# Tuning a nanobody against FAD synthase

The target is FAD synthase from Pezizomycotina.

Target sequence: MIPTPPPRSLRDKCLELRDKVEAFLTEEPATETLRDVQSQVRKSIEAVDEALHRYRPEQISLSYNGGKDCLVLLVVILARMGRIYYSTPEPSTNGASAITPPEKLQCVYIVAAHPFPEVDEFVETSSAEYGLEVARYVLPMKKGLEIYLEERPSIKAVFVGTRRTDPHGENLTFFDPTDAGWPSFMRIHPVIDWHYVQIWAFIRHLGIEYCPLYDQGYTSLGGIKDTHPNPHLKKQGQNGEGFRPAYELTQDDEERLGRE

Starting nanobody (both chains numbered sequentially): QVQLVESGGGLVQAGDSLRLSCAASGLTLSDYEAGWFRQAPGREREFVASIEWDGDPDYGTDSVKGRFAISRDNAKNTMYLQMNSLKPEDTAVYYCAADKGEEGMGGWEYWGQGTQVTVSS

Predicted structure:
Amino acid sequence: MIPTPPPRSLRDKCLELRDKVEAFLTEEPATETLRDVQSQVRKSIEAVDEALHRYRPEQISLSYNGGKDCLVLLVVILARMGRIYYSTPEPSTNGASAITPPEKLQCVYIVAAHPFPEVDEFVETSSAEYGLEVARYVLPMKKGLEIYLEERPSIKAVFVGTRRTDPHGENLTFFDPTDAGWPSFMRIHPVIDWHYVQIWAFIRHLGIEYCPLYDQGYTSLGGIKDTHPNPHLKKQGQNGEGFRPAYELTQDDEERLGRE
Amino acid sequence: QVQLVESGGGLVQAGDSLRLSCAASGLTLSDYEAGWFRQAPGREREFVASIEWDGDPDYGTDSVKGRFAISRDNAKNTMYLQMNSLKPEDTAVYYCAADKGEEGMGGWEYWGQGTQVTVSS
């Protein structure tokens, strides 16, 4: 009797990312940027751990659109699920509520009216890679969330990749209820304090695959009709045509120059 | 610079009508979900109505839906709230808000300064 090896699973990916992120946190950082990233990861872990304590797996979802910010957030979430759900040395006992780890991480993807095909494709391939169950809605954000929560009434909280430098992110905290006029849930912002260069330093240092539009000079992604490559990444003179990769931009206040 | 400017508030009698306007500059309002909120003294801000980018309206309560109507004039870049059969409990500062829904989830990106509506009995 030879056991068939299991297919890749959310559990296996969580354990892989647990090891990757924990190893990163023990490294001697090669740069001050990587030292700052280690600090940001530790803060993000505190927020993710608190969320996983407050909410059972069926009560929590991830807003996932394949963008750089929610990709970093996803990696940190999966790493912590690997530590919290799958690394317990002893079985759960009757002295604490048992957590049944999910087979897939539930996610919601609210699609812009005119999405890039490259973004949709990346969401699809990364969903298979990371073990995600993605519910896709081609609707305005509020309407899509209304339908999603009607279909999944157990959900009480959503992880969101918003950063403080985003247009309306300045005054957000790690945990914020939705404003009046929105469906009611807790927003969880584990990467709220990350800067643009830290997002890219994390992605590149850990070798995380990202949407190919970022190699074409896009630094912020919306719909096709209102998103362009960042003008500060345009190649100059005799160095050819086109745009340099997103990770060559360094200033937070330049991140959204390709939008609108 | 984005601005939302409310107008049309005032003091009226119960049973009267008022029409509030929200003029937008620095953005094209038809690309946004736009809405009205109100806040009475000592109370939390409450949702009154919104209009989605496809023109579909949404209302906070059945009482508001039967009396209030939200609309938008894209040529004037202006949103309106028609308030009929006003009651003293409609007394509040009324705010317009707009959100494109691309970056912020569960919040409203831009807010006006508010206009006072007072309904006397």

All structures and binding effects here come from computation, not measurement.

## 1. Trp53 to Ser

Q: What happens when the binder's Trp53, in CDR2, becomes Ser?

A: Predicted binding is essentially unchanged. The tryptophan rests against the target's Pro140, while serine finds no lasting partner. Elsewhere, the binder's Trp108 gains a backbone hydrogen bond to target Asp179, which may offset the loss. The starting design remains the incumbent, the best design so far.

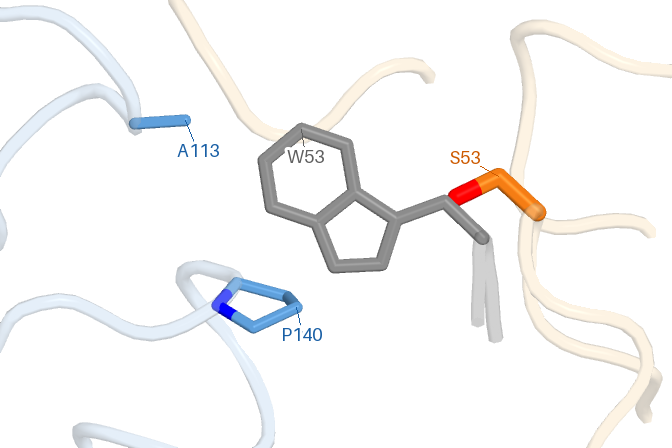
Trp53 to Ser near target Ala113 and Pro140, with the old side chain gray, the new one orange and target residues blue. Each close-up shows one of several predicted models, with close polar atoms joined by dashes; the description keeps to bonds found in a majority of the models.

## 2. Lys100 to Arg

Q: How does Arg compare with the binder's Lys100, in CDR3?

A: Computed binding stays about level. Lysine forms a salt bridge with the target's Asp226, and arginine, despite sharing its charge, holds no steady contact. That bridge seems to contribute little. Lys100 stays.

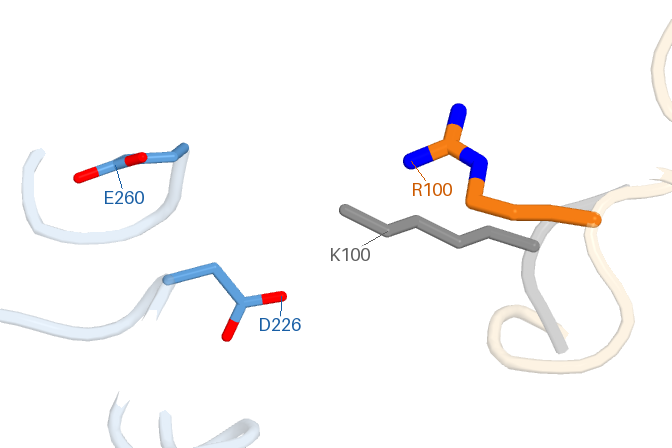
Lys100 to Arg, with target Asp226 and Glu260.

## 3. Gly106 to Asp

Q: What does Asp do in place of the binder's Gly106, in CDR3?

A: It is predicted to impair binding. Glycine's backbone hydrogen-bonds to the backbone of target Asp179 and to target Arg187. The variant cannot be placed on the target with confidence, so its contacts are unknown. A side chain may simply be hard to fit where the backbone comes so close. Gly106 is kept.

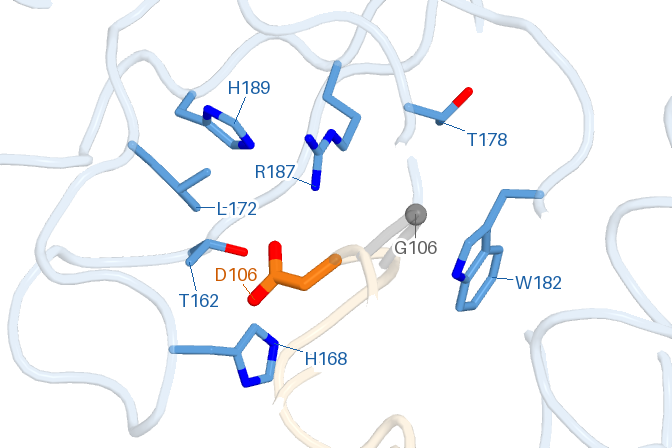
Gly106 to Asp, laid onto the incumbent's pose, near target Thr178, Trp182 and Arg187.

## 4. Gly106 to Pro

Q: And if the same glycine becomes Pro?

A: Predicted binding is reduced, again without a trustworthy pose. Proline lacks a backbone NH and restricts the chain's shape, either of which could disturb glycine's bonds to target Asp179 and Arg187. The incumbent stands.

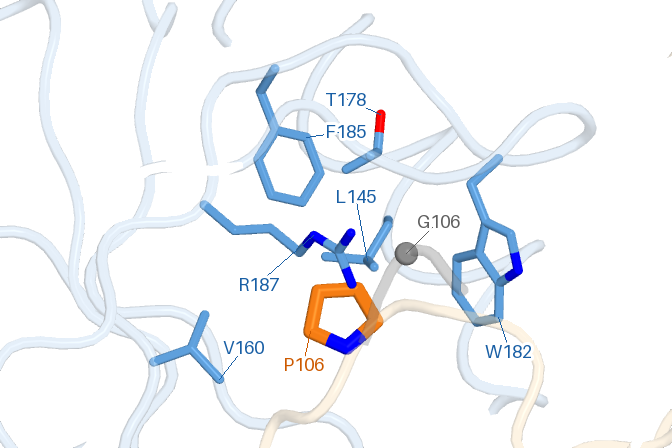
Gly106 to Pro, near target Thr178, Trp182, Phe185 and Arg187.

## 5. Asp54 to Leu

Q: What follows from changing the binder's Asp54, in CDR2, to Leu?

A: The variant is predicted to bind more tightly. Aspartate has no consistent target contact, whereas leucine settles against the target's Pro140, and the binder's Glu52 now touches that residue too. A proline ring offers a nonpolar surface, which probably suits leucine better than a carboxylate. This variant becomes the incumbent.

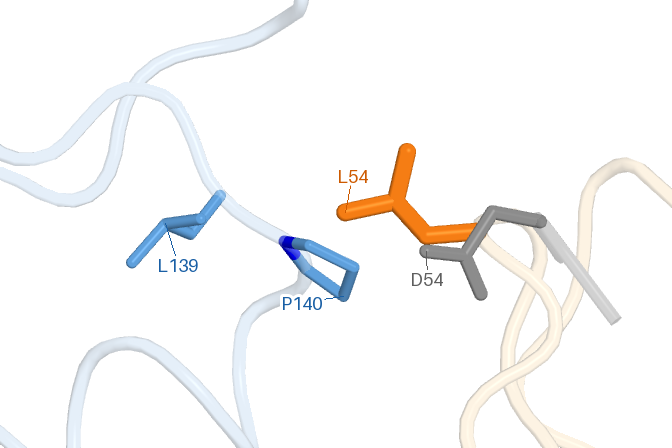
Asp54 to Leu, with target Leu139 and Pro140.

## 6. Leu54 to Pro

Q: How does Pro fare in place of the new Leu54?

A: Computed binding goes down. Both residues contact target Pro140, but the binder's Glu52 now leaves it, forming a salt bridge with target Lys142 and approaching the like-charged Glu146. Proline may reshape CDR2 unfavorably, so touching Pro140 is apparently not enough. Leu54 stays.

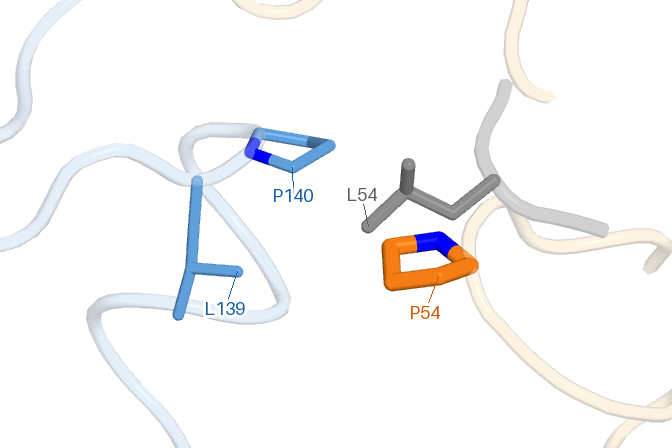
Leu54 to Pro, with target Leu139 and Pro140.

## 7. Glu109 to Ala

Q: What is the effect of changing the binder's Glu109, in CDR3, to Ala?

A: This substitution is predicted to improve binding. Glutamate lies against the target's Pro167 and His168, and alanine keeps only the Pro167 contact. The binder's Trp108 gains a backbone hydrogen bond to His168, and its Glu103 no longer sits near the like-charged target Asp166. A small, neutral residue plausibly lets CDR3 settle better beside this acid-bearing loop. Ala109 joins Leu54 in the incumbent.

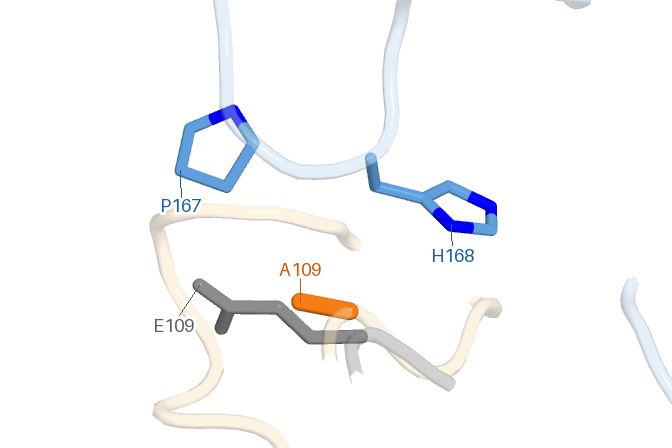
Glu109 to Ala, with target Pro167 and His168.

## 8. Gly104 to Leu

Q: What happens when the binder's Gly104, in CDR3, becomes Leu?

A: The variant is predicted to bind more weakly. Glycine only grazes target His168, while leucine presses against His168 and Leu172, and the binder's Ala109 and Tyr110 also gain His168 contacts. However, backbone hydrogen bonds from binder Gly106 to target Arg187 and from binder Trp108 to His168 disappear, as does binder Trp53's contact with target Leu139. In this setting, the new packing seems not to repay those losses. Gly104 remains.

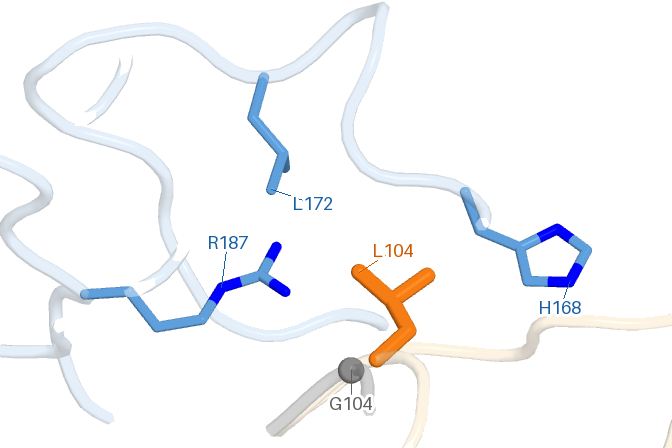
Gly104 to Leu, with target His168, Leu172 and Arg187.

## 9. Gly106 to Asp

Q: With Leu54 and Ala109 in place, what does changing the binder's Gly106 to Asp do?

A: Predicted binding is greatly reduced. Aspartate lies against target Arg187 and keeps the backbone hydrogen bond to it, but the backbone pairing with target Asp179 is gone. The binder also loses Met105's bond to Arg187, Phe47's contact with target Ala180 and Lys100's bridge to target Asp226, though its Glu33 gains a salt bridge with target Lys142. Even beside an arginine, the acid appears to disrupt a close backbone fit. The incumbent is unchanged.

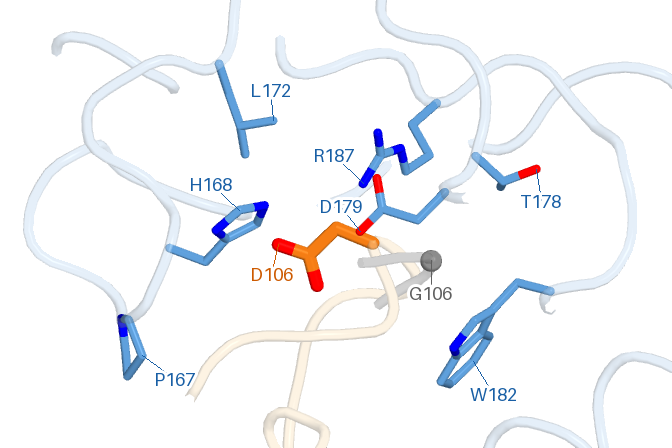
Gly106 to Asp, near target Asp179, Trp182 and Arg187.

## 10. Asp99 to Glu

Q: What comes of lengthening the binder's Asp99, in CDR3, to Glu?

A: Computed binding falls. Aspartate just brushes target Trp182, and glutamate makes fuller contact. The binder's Glu33 gains a salt bridge with target Lys142, and its Lys100 bonds to the backbone of target Glu260, but its Ser50 loses a hydrogen bond to Lys142. That loss may matter, although the contacts give no clear explanation. Asp99 is retained.

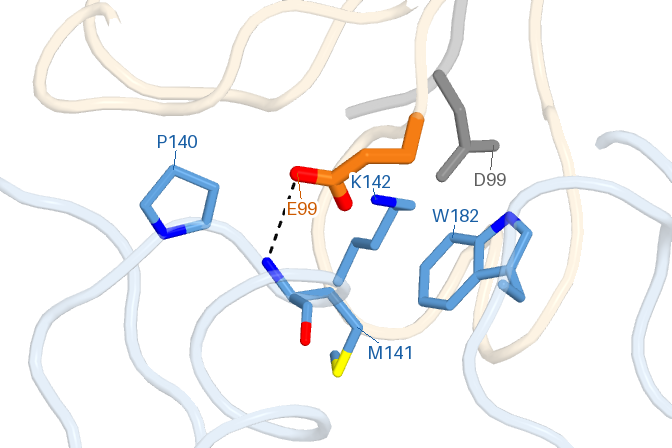
Asp99 to Glu, near target Met141, Lys142 and Trp182.

## 11. Ser50 to Ile

Q: How does the design respond when the binder's Ser50, in CDR2, becomes Ile?

A: The substitution is predicted to impair binding severely. Serine hydrogen-bonds to target Lys142, whereas isoleucine can only lean on Lys142 and Gly181. The binder's Glu33, Glu52 and Trp53 lose their packing against target Lys142, Pro140 and Leu139, respectively. Glu52 instead bridges to Lys142, close to the target's Glu146. A branched, nonpolar group probably both crowds the lysine and deprives it of a polar partner. Ser50 stays.

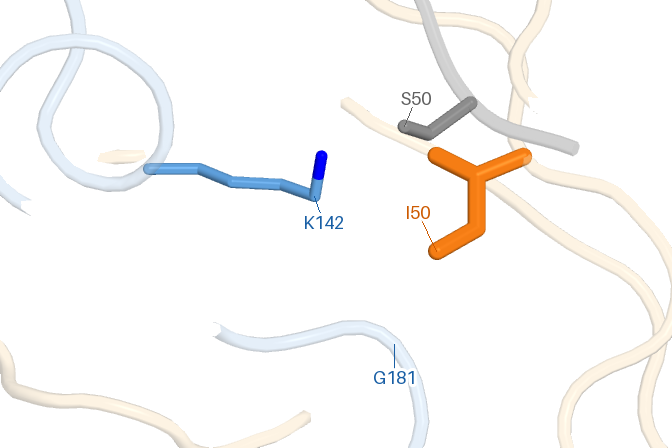
Ser50 to Ile, with target Lys142 and Gly181.

## 12. Glu102 to Leu

Q: What does Leu do in place of the binder's Glu102, in CDR3?

A: Predicted binding is reduced. Glutamate skims the target's Asn65, Ala112, Met141 and Gly222, and leucine is similarly loose against Met141, Gly222 and Arg259. The binder's Ala109 gains contact with target His168. These small shifts do not account for the drop, though an acid may suit the neighborhood of Arg259 better. The incumbent keeps Glu102.

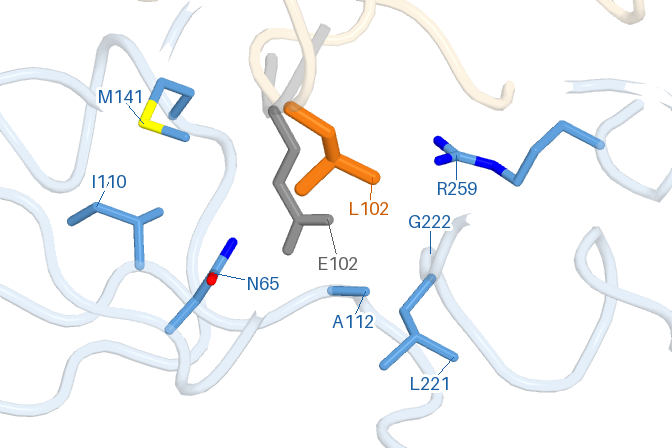
Glu102 to Leu, near target Asn65, Ala112, Met141, Gly222 and Arg259.

## 13. Gly107 to Ser

Q: What happens when the binder's Gly107, in CDR3, becomes Ser?

A: Computed binding holds roughly steady. Serine preserves glycine's backbone hydrogen bond to target Trp182, touches His168 and adds a hydrogen bond to Arg187. Meanwhile, the binder's Ala109 loses contact with target Pro167. There seems to be room for a small side chain, but no net benefit, and Gly107 stays.

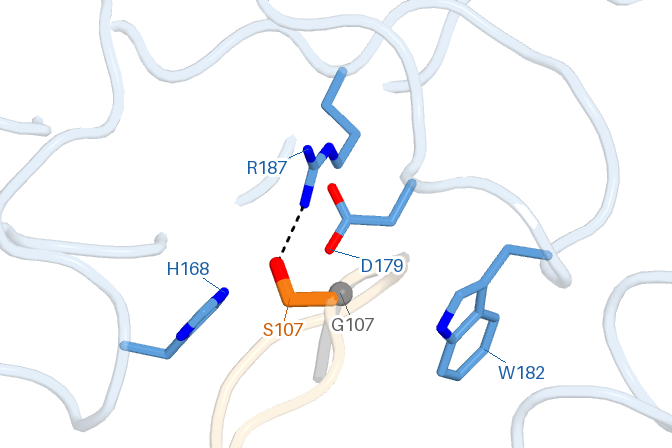
Gly107 to Ser, with target His168, Asp179, Trp182 and Arg187.

## 14. Glu52 to Asp

Q: What comes of shortening the binder's Glu52, in CDR2, to Asp?

A: Predicted binding is improved. Aspartate keeps the contact with target Pro140 and adds a salt bridge with Lys143. The binder's Asp58 and Ala109 gain packing against target Lys142 and His168, respectively, while its Glu103 loses a bridge to target Arg259 and its Trp108 loses the bond to His168. The shorter side chain likely positions its charge better for Lys143. Asp52 enters the incumbent.

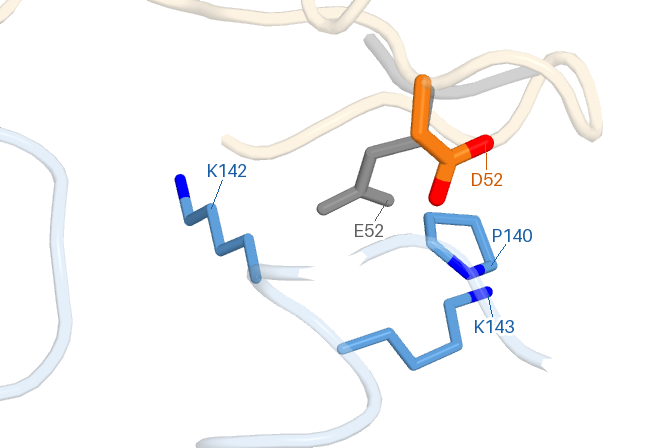
Glu52 to Asp, with target Pro140, Lys142 and Lys143.

## 15. Gly104 to Leu

Q: With Asp52 now present, how does changing the binder's Gly104 to Leu fare?

A: Predicted binding is about the same. Glycine lightly touches target Thr162 and His168, while leucine reaches Leu172. The binder's Ala109 and Tyr110 gain contacts with His168 but leave target Pro167, and its Met105 loses target Phe185. Unlike in variant 8, binder Gly106 keeps its bond to target Arg187, and the Trp108 bond to His168 is already absent, which may explain the milder result. Gly104 is kept.

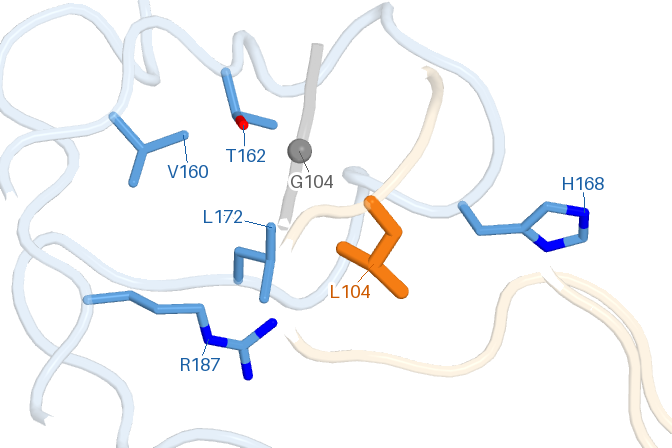
Gly104 to Leu, near target Thr162, His168, Leu172 and Arg187.

## The final design

The best design carries Glu52 to Asp, Asp54 to Leu and Glu109 to Ala. It is predicted to bind far more tightly than the starting nanobody, and its interface is modelled with confidence.

Final sequence: QVQLVESGGGLVQAGDSLRLSCAASGLTLSDYEAGWFRQAPGREREFVASIDWLGDPDYGTDSVKGRFAISRDNAKNTMYLQMNSLKPEDTAVYYCAADKGEEGMGGWAYWGQGTQVTVSS

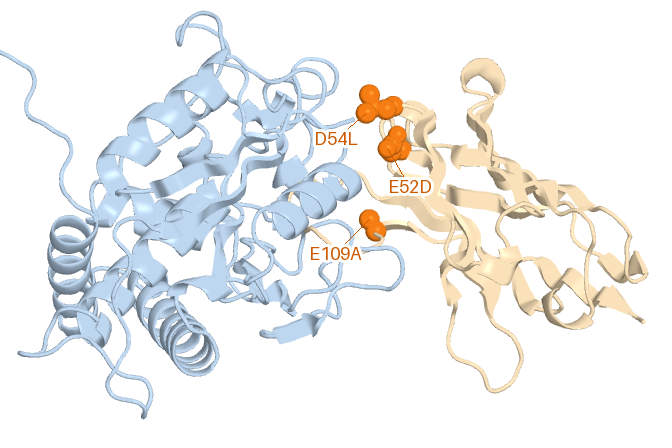
The final complex, with the target pale blue, the binder pale orange and the substituted side chains as orange spheres.

## What this target wants

The predictions favor a CDR3 whose backbone, from Met105 to Trp108, hydrogen-bonds to the target's Asp179, Trp182 and Arg187. Binder position 106 is best left as glycine, while 107 tolerates serine. The binder's Met105 nestles among target Met141, Leu145, Val160 and Phe185, and its framework Phe37 and Phe47 cover target Ala180, though none of these three was varied. Beside target Pro167 and His168, alanine is preferred to glutamate at binder position 109.

In CDR2, the predictions favor leucine at 54 against target Pro140, a short acid at 52 facing target Lys143, and a small, polar serine at 50 for target Lys142, which also pairs with binder Asp58.

They argue against aspartate or proline at binder position 106, isoleucine at 50, proline at 54, glutamate at 99 and leucine at 102, while leucine at 104 is neutral at best. Extra packing tends not to raise predicted binding when it costs existing hydrogen bonds.